Designing a minibinder for a bacterial four-helix bundle

The target is a four-helix bundle protein from a Verrucomicrobiota bacterium, and the sequence used here may be just one domain of it.

Target: MEEFTEFAAFQRCRAFACELAKLLKKGRFARDPELVHQMRKAMISVYANFAEGFERDGNKEFAQFLSQAKGSVGELRGQMLYAFDNGLISHQELEVIDRLGVEASRMLGGLMRYLNDSDLQGRKFKLRRLHADAERNFQDPPRDDVPQKGAH

Starting binder, 94 residues: MPDREFSTLAEVFRYIFEEVARSGSPAESTQALVDMIDDAIAARAREVESPEERERLDEEHDDAMGLLAVLSYVLQRNKEAALRFLARAIERFR

Predicted structure:
Amino acid sequence: MEEFTEFAAFQRCRAFACELAKLLKKGRFARDPELVHQMRKAMISVYANFAEGFERDGNKEFAQFLSQAKGSVGELRGQMLYAFDNGLISHQELEVIDRLGVEASRMLGGLMRYLNDSDLQGRKFKLRRLHADAERNFQDPPRDDVPQKGAH
Amino acid sequence: MPDREFSTLAEVFRYIFEEVARSGSPAESTQALVDMIDDAIAARAREVESPEERERLDEEHDDAMGLLAVLSYVLQRNKEAALRFLARAIERFR
Repeated sequence: MEEFTEFAAFQRCRAFACELAKLLKKGRFARDPELVHQMRKAMISVYANFAEGFERDGNKEFAQFLSQAKGSVGELRGQMLYAFDNGLISHQELEVIDRLGVEASRMLGGLMRYLNDSDLQGRKFKLRRLHADAERNFQDPPRDDVPQKGAH
Repeated sequence: MPDREFSTLAEVFRYIFEEVARSGSPAESTQALVDMIDDAIAARAREVESPEERERLDEEHDDAMGLLAVLSYVLQRNKEAALRFLARAIERFR
């Protein structure tokens, strides 16, 4: 499993996107294929920006890509409100999915703040240094792709 | 304990610290930990009387979520590093 998938922030984004994908497969969305197309592009953008930001050097670049991912979550929340106003989802469906979107947005914002907060990390690349320290203490870490709780 | 209600963020992160120290990880899912943070924020929100206090509480809420996001990554790598990180989080929210 890729290291970026171990962040709780990514897991919340993934939960939001997976539930939204289920809604988009319902037949009433056939009435607005352009909306579905735009939403799927925004959903992909959340994944892609998180992953690309993680692979870049430096906390500042990671935070910049996370900001783009957060923007895409906001776009999806707006599109969901539009879908509700146009009868494509129920109020109950909107409530459930928007709660997930809000949680994803908070996780992304919090991670961005952490990456920019010197008091929490002490140095610009603290997150990467902490990872390097952990790897020095591992023997051979190949089994972390199957977490202890399985569902984690 | 997963069914406890916490009134401060420091209490939530102290609970997580104790679970990691005892068992290597919290027993709770990510969602349950998020719920503990939300409950602590809600408890504090009942005492907030000004827009300035509300803004500070919202910032603490965001900070706590970010700390949880980072903790999951650190914990899977190094228990001792995670405990030091949690100790700093407890002090931040005292």

The site includes the target's N-terminal stretch from Glu3 to Arg12 and a helical face bearing Glu103, Arg106, Met107 and Tyr114. The binder meets it mainly with helix 3, aided by helix 2. Every structure and binding effect described here is computed, and none is measured. Each variant makes its substitutions in the best design so far and is compared with that design.

1. Problem: Binder Met65, in helix 3, rests against target Met107. What does leucine do in its place? Solution: It is predicted to be tolerated, without clear gain, and methionine stays. The binder resettles, and Leu65 touches target Arg106 as well as Met107. A similarly sized hydrophobic side chain seems to do the same job.

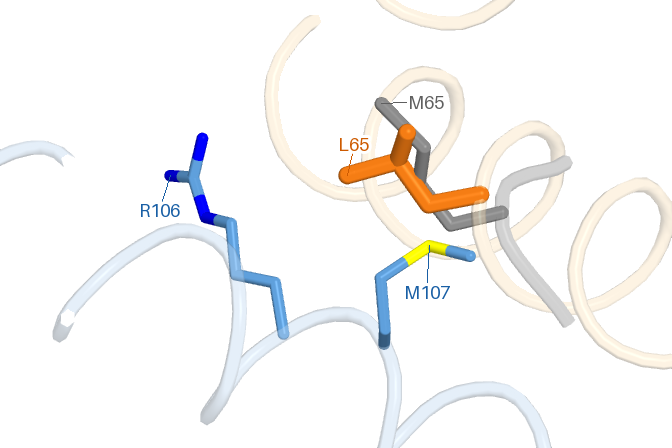
Leucine in place of Met65 near target Arg106 and Met107, with the old side chain gray, the new one orange and target residues blue. Only one of the repeated predictions is pictured each time, with dashes for its possible hydrogen bonds; the text goes by what most predictions agree on, which may be fewer bonds.

2. Problem: Binder Gly66 grazes target Gly110 and Leu111, while binder Ala69 grazes target Phe7, Ala8, Ala9 and Met107. What follows from tyrosine in place of Gly66 and tryptophan in place of Ala69? Solution: The pair ranks worse and is dropped. No reliable binding arrangement emerges. Either ring could crowd a spot where the helices run close together.

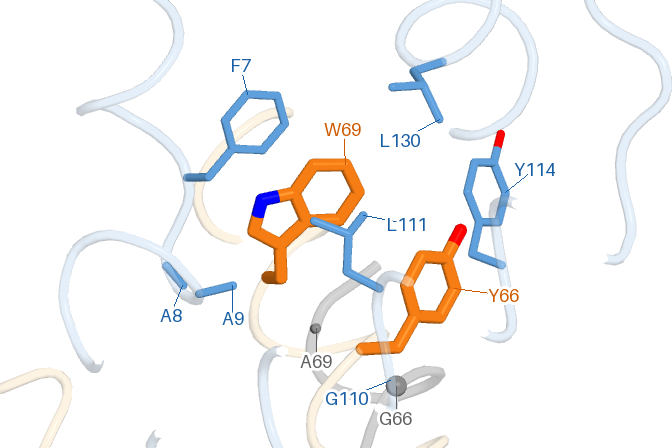
Tyrosine at 66 and tryptophan at 69, with target Phe7, Ala8, Ala9, Gly110 and Leu111.

3. Problem: Binder Glu59 has no lasting target contact, and Ala69 has only the light ones just described. How do arginine in place of Glu59 and serine in place of Ala69 fare? Solution: They come out ahead in the prediction and are carried forward. Ser69 nestles against target Ala8 and Ala9, hydrogen bonding to their backbone, while Arg59 finds no steady partner. As the binder repositions, its Leu67 reaches target Tyr114 and its Tyr73 reaches target Phe54. A small hydroxyl plausibly suits exposed backbone, though neither substitution is tested alone.

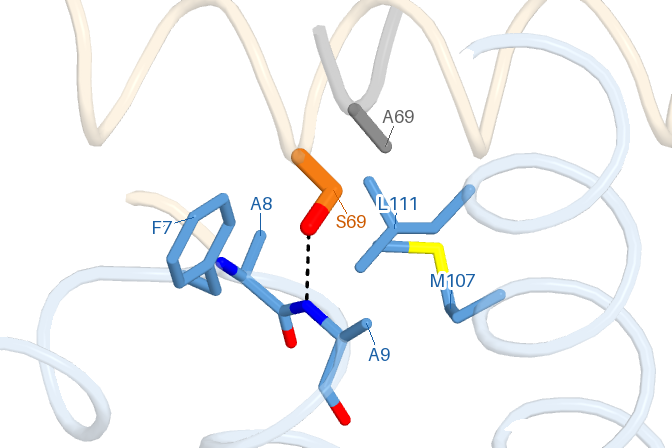
Serine in place of Ala69, beside target Phe7, Ala8, Ala9 and Met107.

4. Problem: Binder Arg77 forms a salt bridge with target Glu6 and leans on target His131, while the binder's loop residue Asn78 has no regular partner. What about glutamine in place of Arg77 and methionine in place of Asn78? Solution: This variant is predicted to be very damaging and is discarded. The model cannot place it with confidence. Losing the salt bridge may contribute, but so may the loop change.

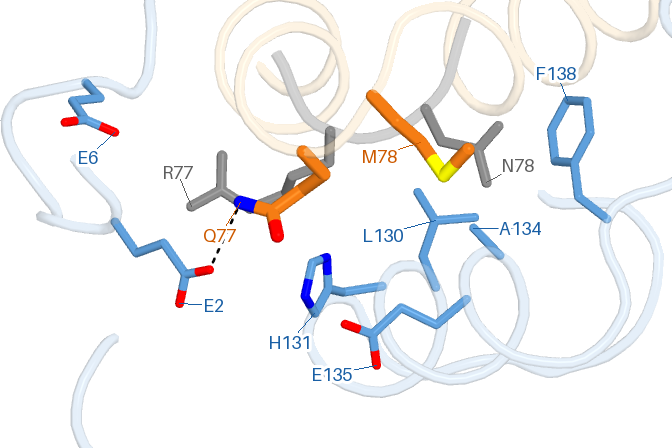
Glutamine at 77 and methionine at 78, with target Glu2, Glu6 and His131.

5. Problem: Binder Asp63 pairs its charge with target Arg113, and binder Ser72 hydrogen bonds to the backbone of target Glu6 and Ala8. What happens with valine in place of Asp63 and lysine in place of Ser72? Solution: The combination ranks far worse and is not kept. Its position on the target is uncertain. Valine cannot form the salt bridge, and lysine may be too long for serine's niche, so either could be responsible.

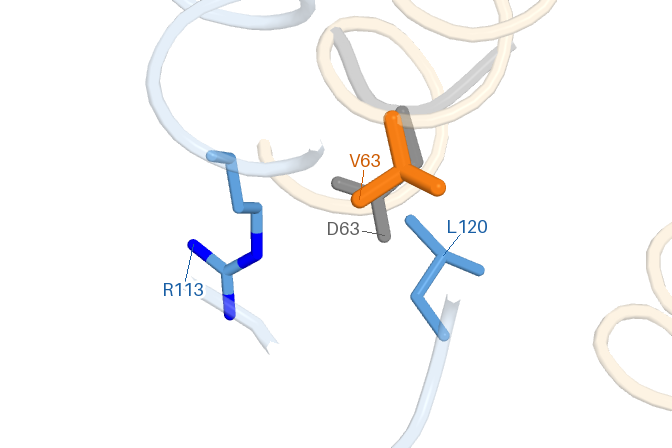
Valine in place of Asp63, near target Arg113 and Leu120.

6. Problem: Binder His61 lies against target Arg106, and binder Arg84, in helix 4, against target Phe138. What is the effect of phenylalanine in place of His61 and lysine in place of Arg84? Solution: It is computed to be unfavorable, so both originals stay. Phe61 still touches Arg106, but Lys84 sits near the like charge of target Lys124. Binder Met65 also loses target Arg106, and binder Val74 loses target Leu130. Repulsion or looser packing could explain the decline.

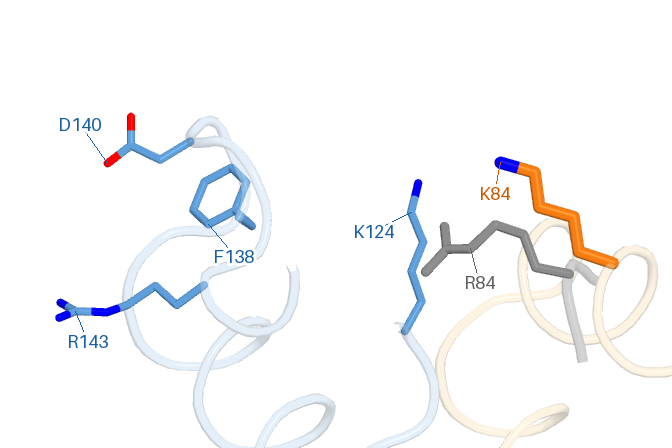
Lysine in place of Arg84, with target Lys124 and Phe138.

7. Problem: Binder Ser69 sits against target Ala8 and Ala9 and bonds to their backbone. How does tyrosine behave in its place? Solution: It is expected to hurt badly, and serine remains. No dependable model of the complex results. Together with the earlier tryptophan variant, this suggests that the position has no room for a large ring.

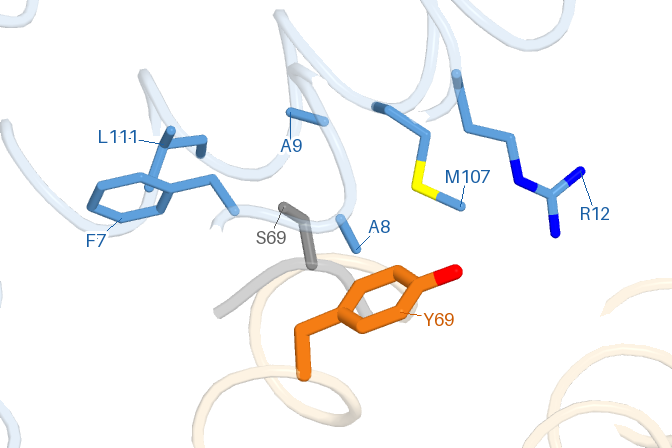
Tyrosine in place of Ser69, among target Phe7, Ala8, Ala9, Arg12 and Met107.

8. Problem: Binder Phe17, in helix 1, makes no consistent contact with the target. What does arginine do in its place? Solution: The substitution is predicted to be advantageous and joins the best design so far. Arg17 has no steady target partner either, so the contacts do not explain the gain.

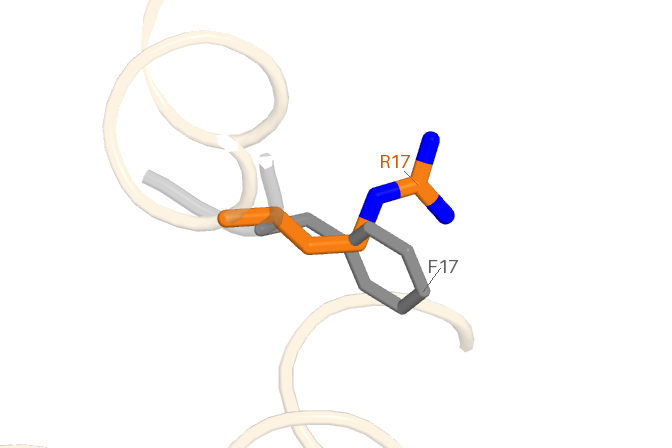
Arginine in place of Phe17, with no target residue close enough to draw.

9. Problem: Binder Met65 now lies across target Arg106 and Met107. How does the design respond to tryptophan in its place? Solution: It comes out behind in the prediction, and methionine is retained. Trp65 touches both residues and target Glu103 too, while binder Asp35 no longer sits near that glutamate's like charge. Both changes look helpful on paper, but since leucine is tolerated here, the ring may simply be too bulky.

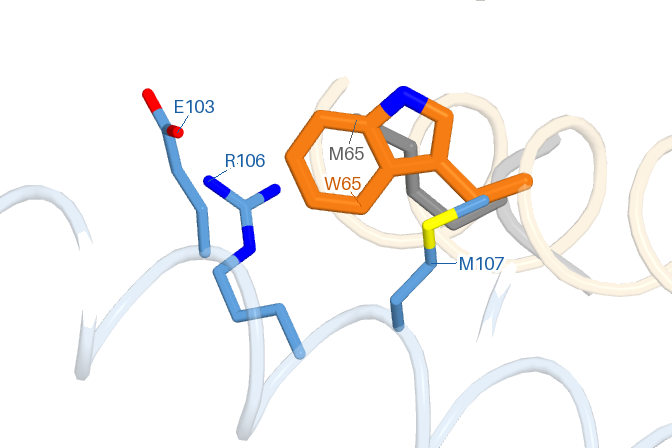
Tryptophan in place of Met65, with target Glu103, Arg106 and Met107.

10. Problem: Binder Arg88, in helix 4, only brushes target Gln121 and Gly122. What comes of histidine in its place? Solution: The variant ranks about the same and is not adopted. His88 touches Gly122 and hydrogen bonds to the backbone of target Asp119 and Leu120, and binder Leu67 also reaches Leu120. Added contacts at this edge apparently count for little.

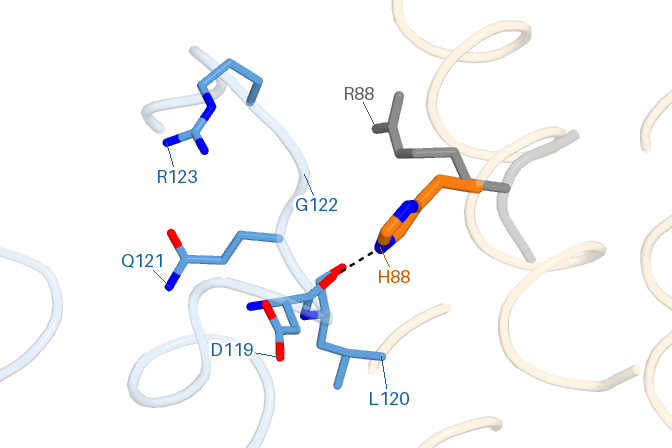
Histidine in place of Arg88, beside target Asp119 through Arg123.

11. Problem: Binder Ser72 bonds to the backbone of target Glu6 and Ala8, and binder Phe85, in helix 4, meets target Tyr114. How do asparagine in place of Ser72 and tyrosine in place of Phe85 perform? Solution: They are computed to be strongly unfavorable and are set aside. Tyr85 keeps Tyr114, but Asn72 merely skims Glu6. The binder moves, its Leu68 gaining target Met107 while its Leu67 loses Tyr114 and its Ser69 loses Ala8. The missing backbone bonds are a plausible cause, though tyrosine may share the blame.

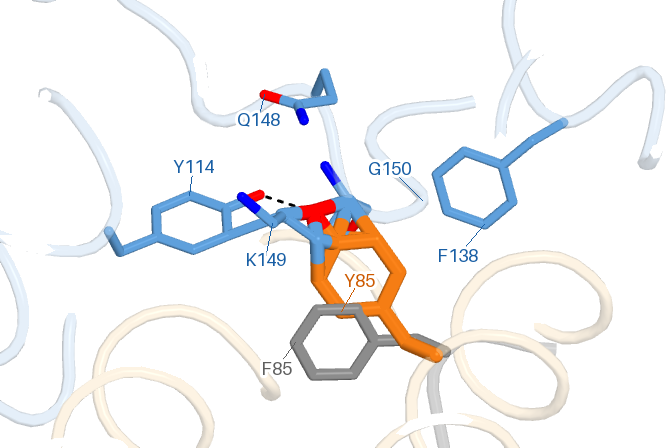
Tyrosine in place of Phe85 near target Tyr114, with the old binder laid onto the new pose.

12. Problem: Binder Asp62 forms a salt bridge with target Arg106. What changes with glutamate in its place? Solution: This substitution is expected to help greatly and is kept. Glu62 lies along target Arg106, Gly109, Gly110 and Arg113, and now pairs its charge with Arg113. Binder Val34 gains target Glu103, and binder Ser72 settles against target Ala8. The extra methylene probably lets the side chain cover the flat glycine patch while bringing its charge to the arginine beyond.

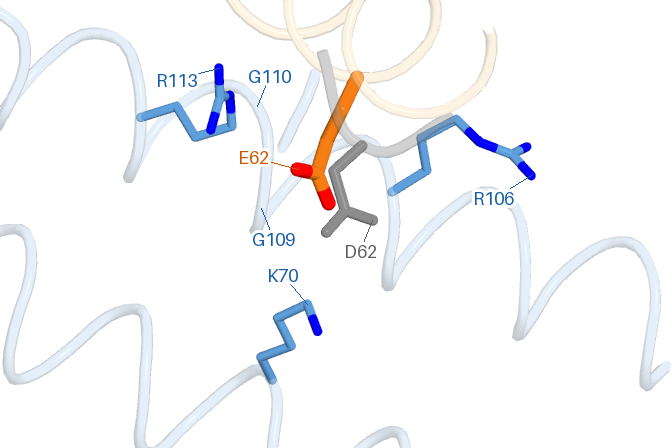
Glutamate in place of Asp62, with target Arg106, Gly109, Gly110 and Arg113.

13. Problem: Binder Arg77 currently forms salt bridges with target Glu3 and Glu6, and binder Phe85 rests on target Tyr114. What results from histidine in place of Arg77 and leucine in place of Phe85? Solution: The pair ranks better and becomes the best design so far. His77 touches target Glu2 and hydrogen bonds to Glu6, while Leu85 hardly reaches Tyr114. In the adjusted complex, binder Tyr73 gains target Glu2, Glu6 and Leu130, although binder Ser69 loses target Ala8. Better seating of Tyr73 may be the benefit, but neither substitution can be credited alone. The salt bridges at 77 appear dispensable.

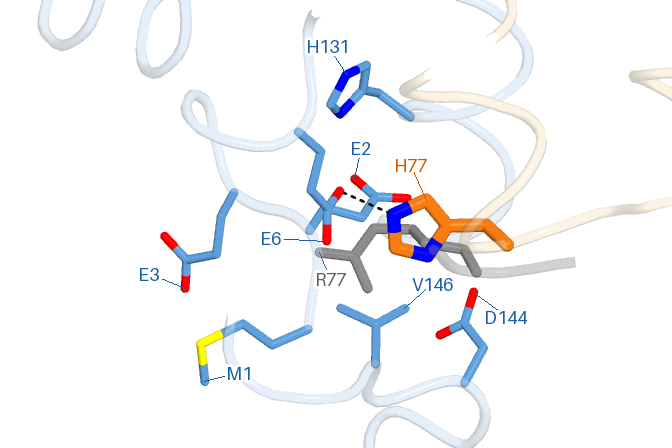
Histidine in place of Arg77, near target Glu2, Glu3 and Glu6.

14. Problem: Binder Val70 presses against target Tyr114. What does serine do in its place? Solution: The variant falls far behind in the prediction, so valine stays. Ser70 still touches Tyr114, but the binder slides. Its Val34 loses target Arg12, Glu103 and Met107, and its Arg92 nears the like charge of target Arg113, although its Ser69 regains target Ala8. Valine's hydrophobic bulk probably holds the helix in position.

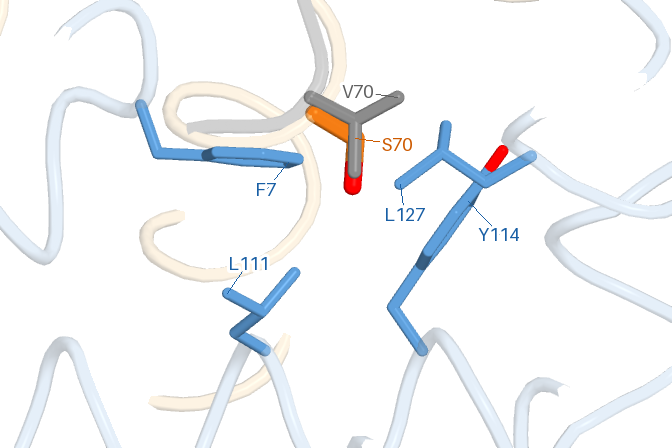
Serine in place of Val70, with target Phe7, Leu111, Tyr114 and Leu127.

15. Problem: Binder Glu62 covers target Gly109, Gly110 and Arg113, and binder Gly66 lightly touches target Gly110 and Leu111. What about glutamine in place of Glu62 and lysine in place of Gly66? Solution: Together they are predicted to be severely damaging and are rejected. The complex cannot be modelled reliably. Removing an acid and adding a base near the target's arginines may be costly, and lysine, like tyrosine before it, may not fit at 66.

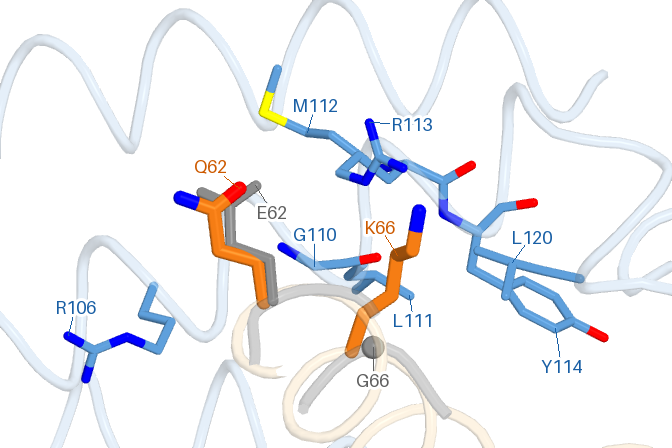
Glutamine at 62 and lysine at 66, laid onto the earlier design's pose near target Arg106, Gly110, Leu111 and Arg113.

16. Problem: Binder Gln31, in helix 2, touches and hydrogen bonds to target Arg12. How does glutamate compare in its place? Solution: It is computed to be roughly neutral, and glutamine is kept. Glu31 touches Arg12 without the hydrogen bond or a salt bridge. The binder readjusts, its Ser69 regaining target Ala8 and its Val74 meeting target Phe125, so gains and losses may cancel.

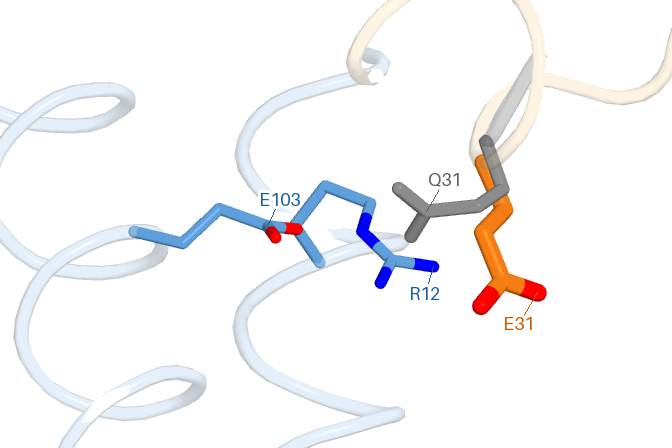
Glutamate in place of Gln31, with target Arg12 and Glu103.

17. Problem: Binder Asp63 holds a salt bridge with target Arg113. What is the effect of phenylalanine in its place? Solution: The variant ranks much worse, and aspartate stays. Phe63 spreads over target Arg113, Tyr114, Asp117 and Leu120. Binder Ser69 gains a backbone bond to target Ala8, and binder Val70 reaches target Phe125. However, binder Gln31 loosens from target Arg12, binder Val34 leaves target Met107, and binder His61 loses a hydrogen bond to target Arg106. Extra packing seems unable to replace the charge pair, which the valine variant also lacked.

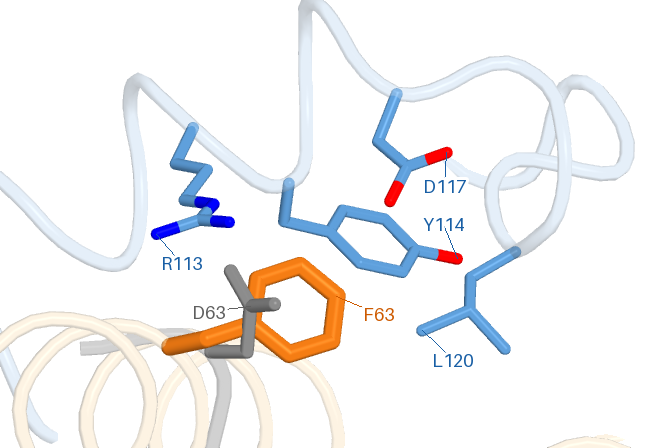
Phenylalanine in place of Asp63, with target Arg113, Tyr114, Asp117 and Leu120.

The best design overall is variant 13, which carries Arg17, Arg59, Glu62, Ser69, His77 and Leu85. It ranks far better than the start, and its interface is predicted with confidence.

Final binder: MPDREFSTLAEVFRYIREEVARSGSPAESTQALVDMIDDAIAARAREVESPEERERLDREHEDAMGLLSVLSYVLQHNKEAALRLLARAIERFR

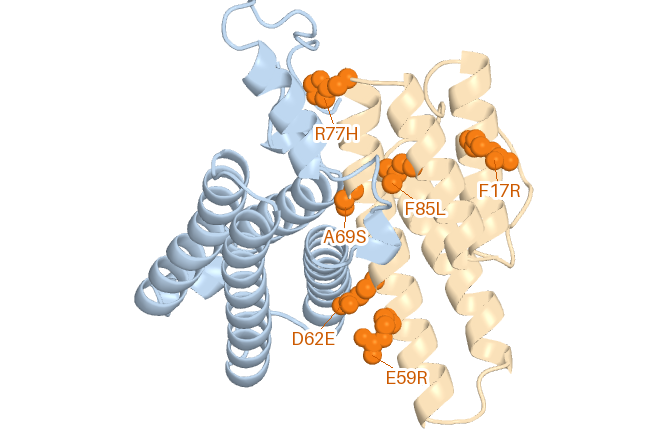
The final complex, with the target pale blue, the binder pale orange and side chains that differ from the start as orange spheres.

Against this target, the predictions favor a closely fitted helix 3. Near target Arg113 they favor acids, with glutamate at binder position 62 lying across the target's glycines and aspartate at 63 making the salt bridge. They favor moderate hydrophobic side chains in the middle: methionine or leucine at 65 against target Arg106 and Met107, and valine at 70 against target Tyr114. Small residues appear to suit 66, 69 and 72, with the serines at 69 and 72 bonding to the target's N-terminal backbone, though 66 and 72 are only tested in pairs.

In the final model, binder Tyr73 fills a patch around target Phe7, Phe54, Leu127 and Leu130, binder His77 bonds to target Glu6, and binder His61 bonds to target Arg106. From helix 2, Gln31 and Val34 add support around target Arg12. The predictions argue against large rings at 63, 65 and 69, against serine at 70, and against trading the aspartate's charge pair for a broader contact.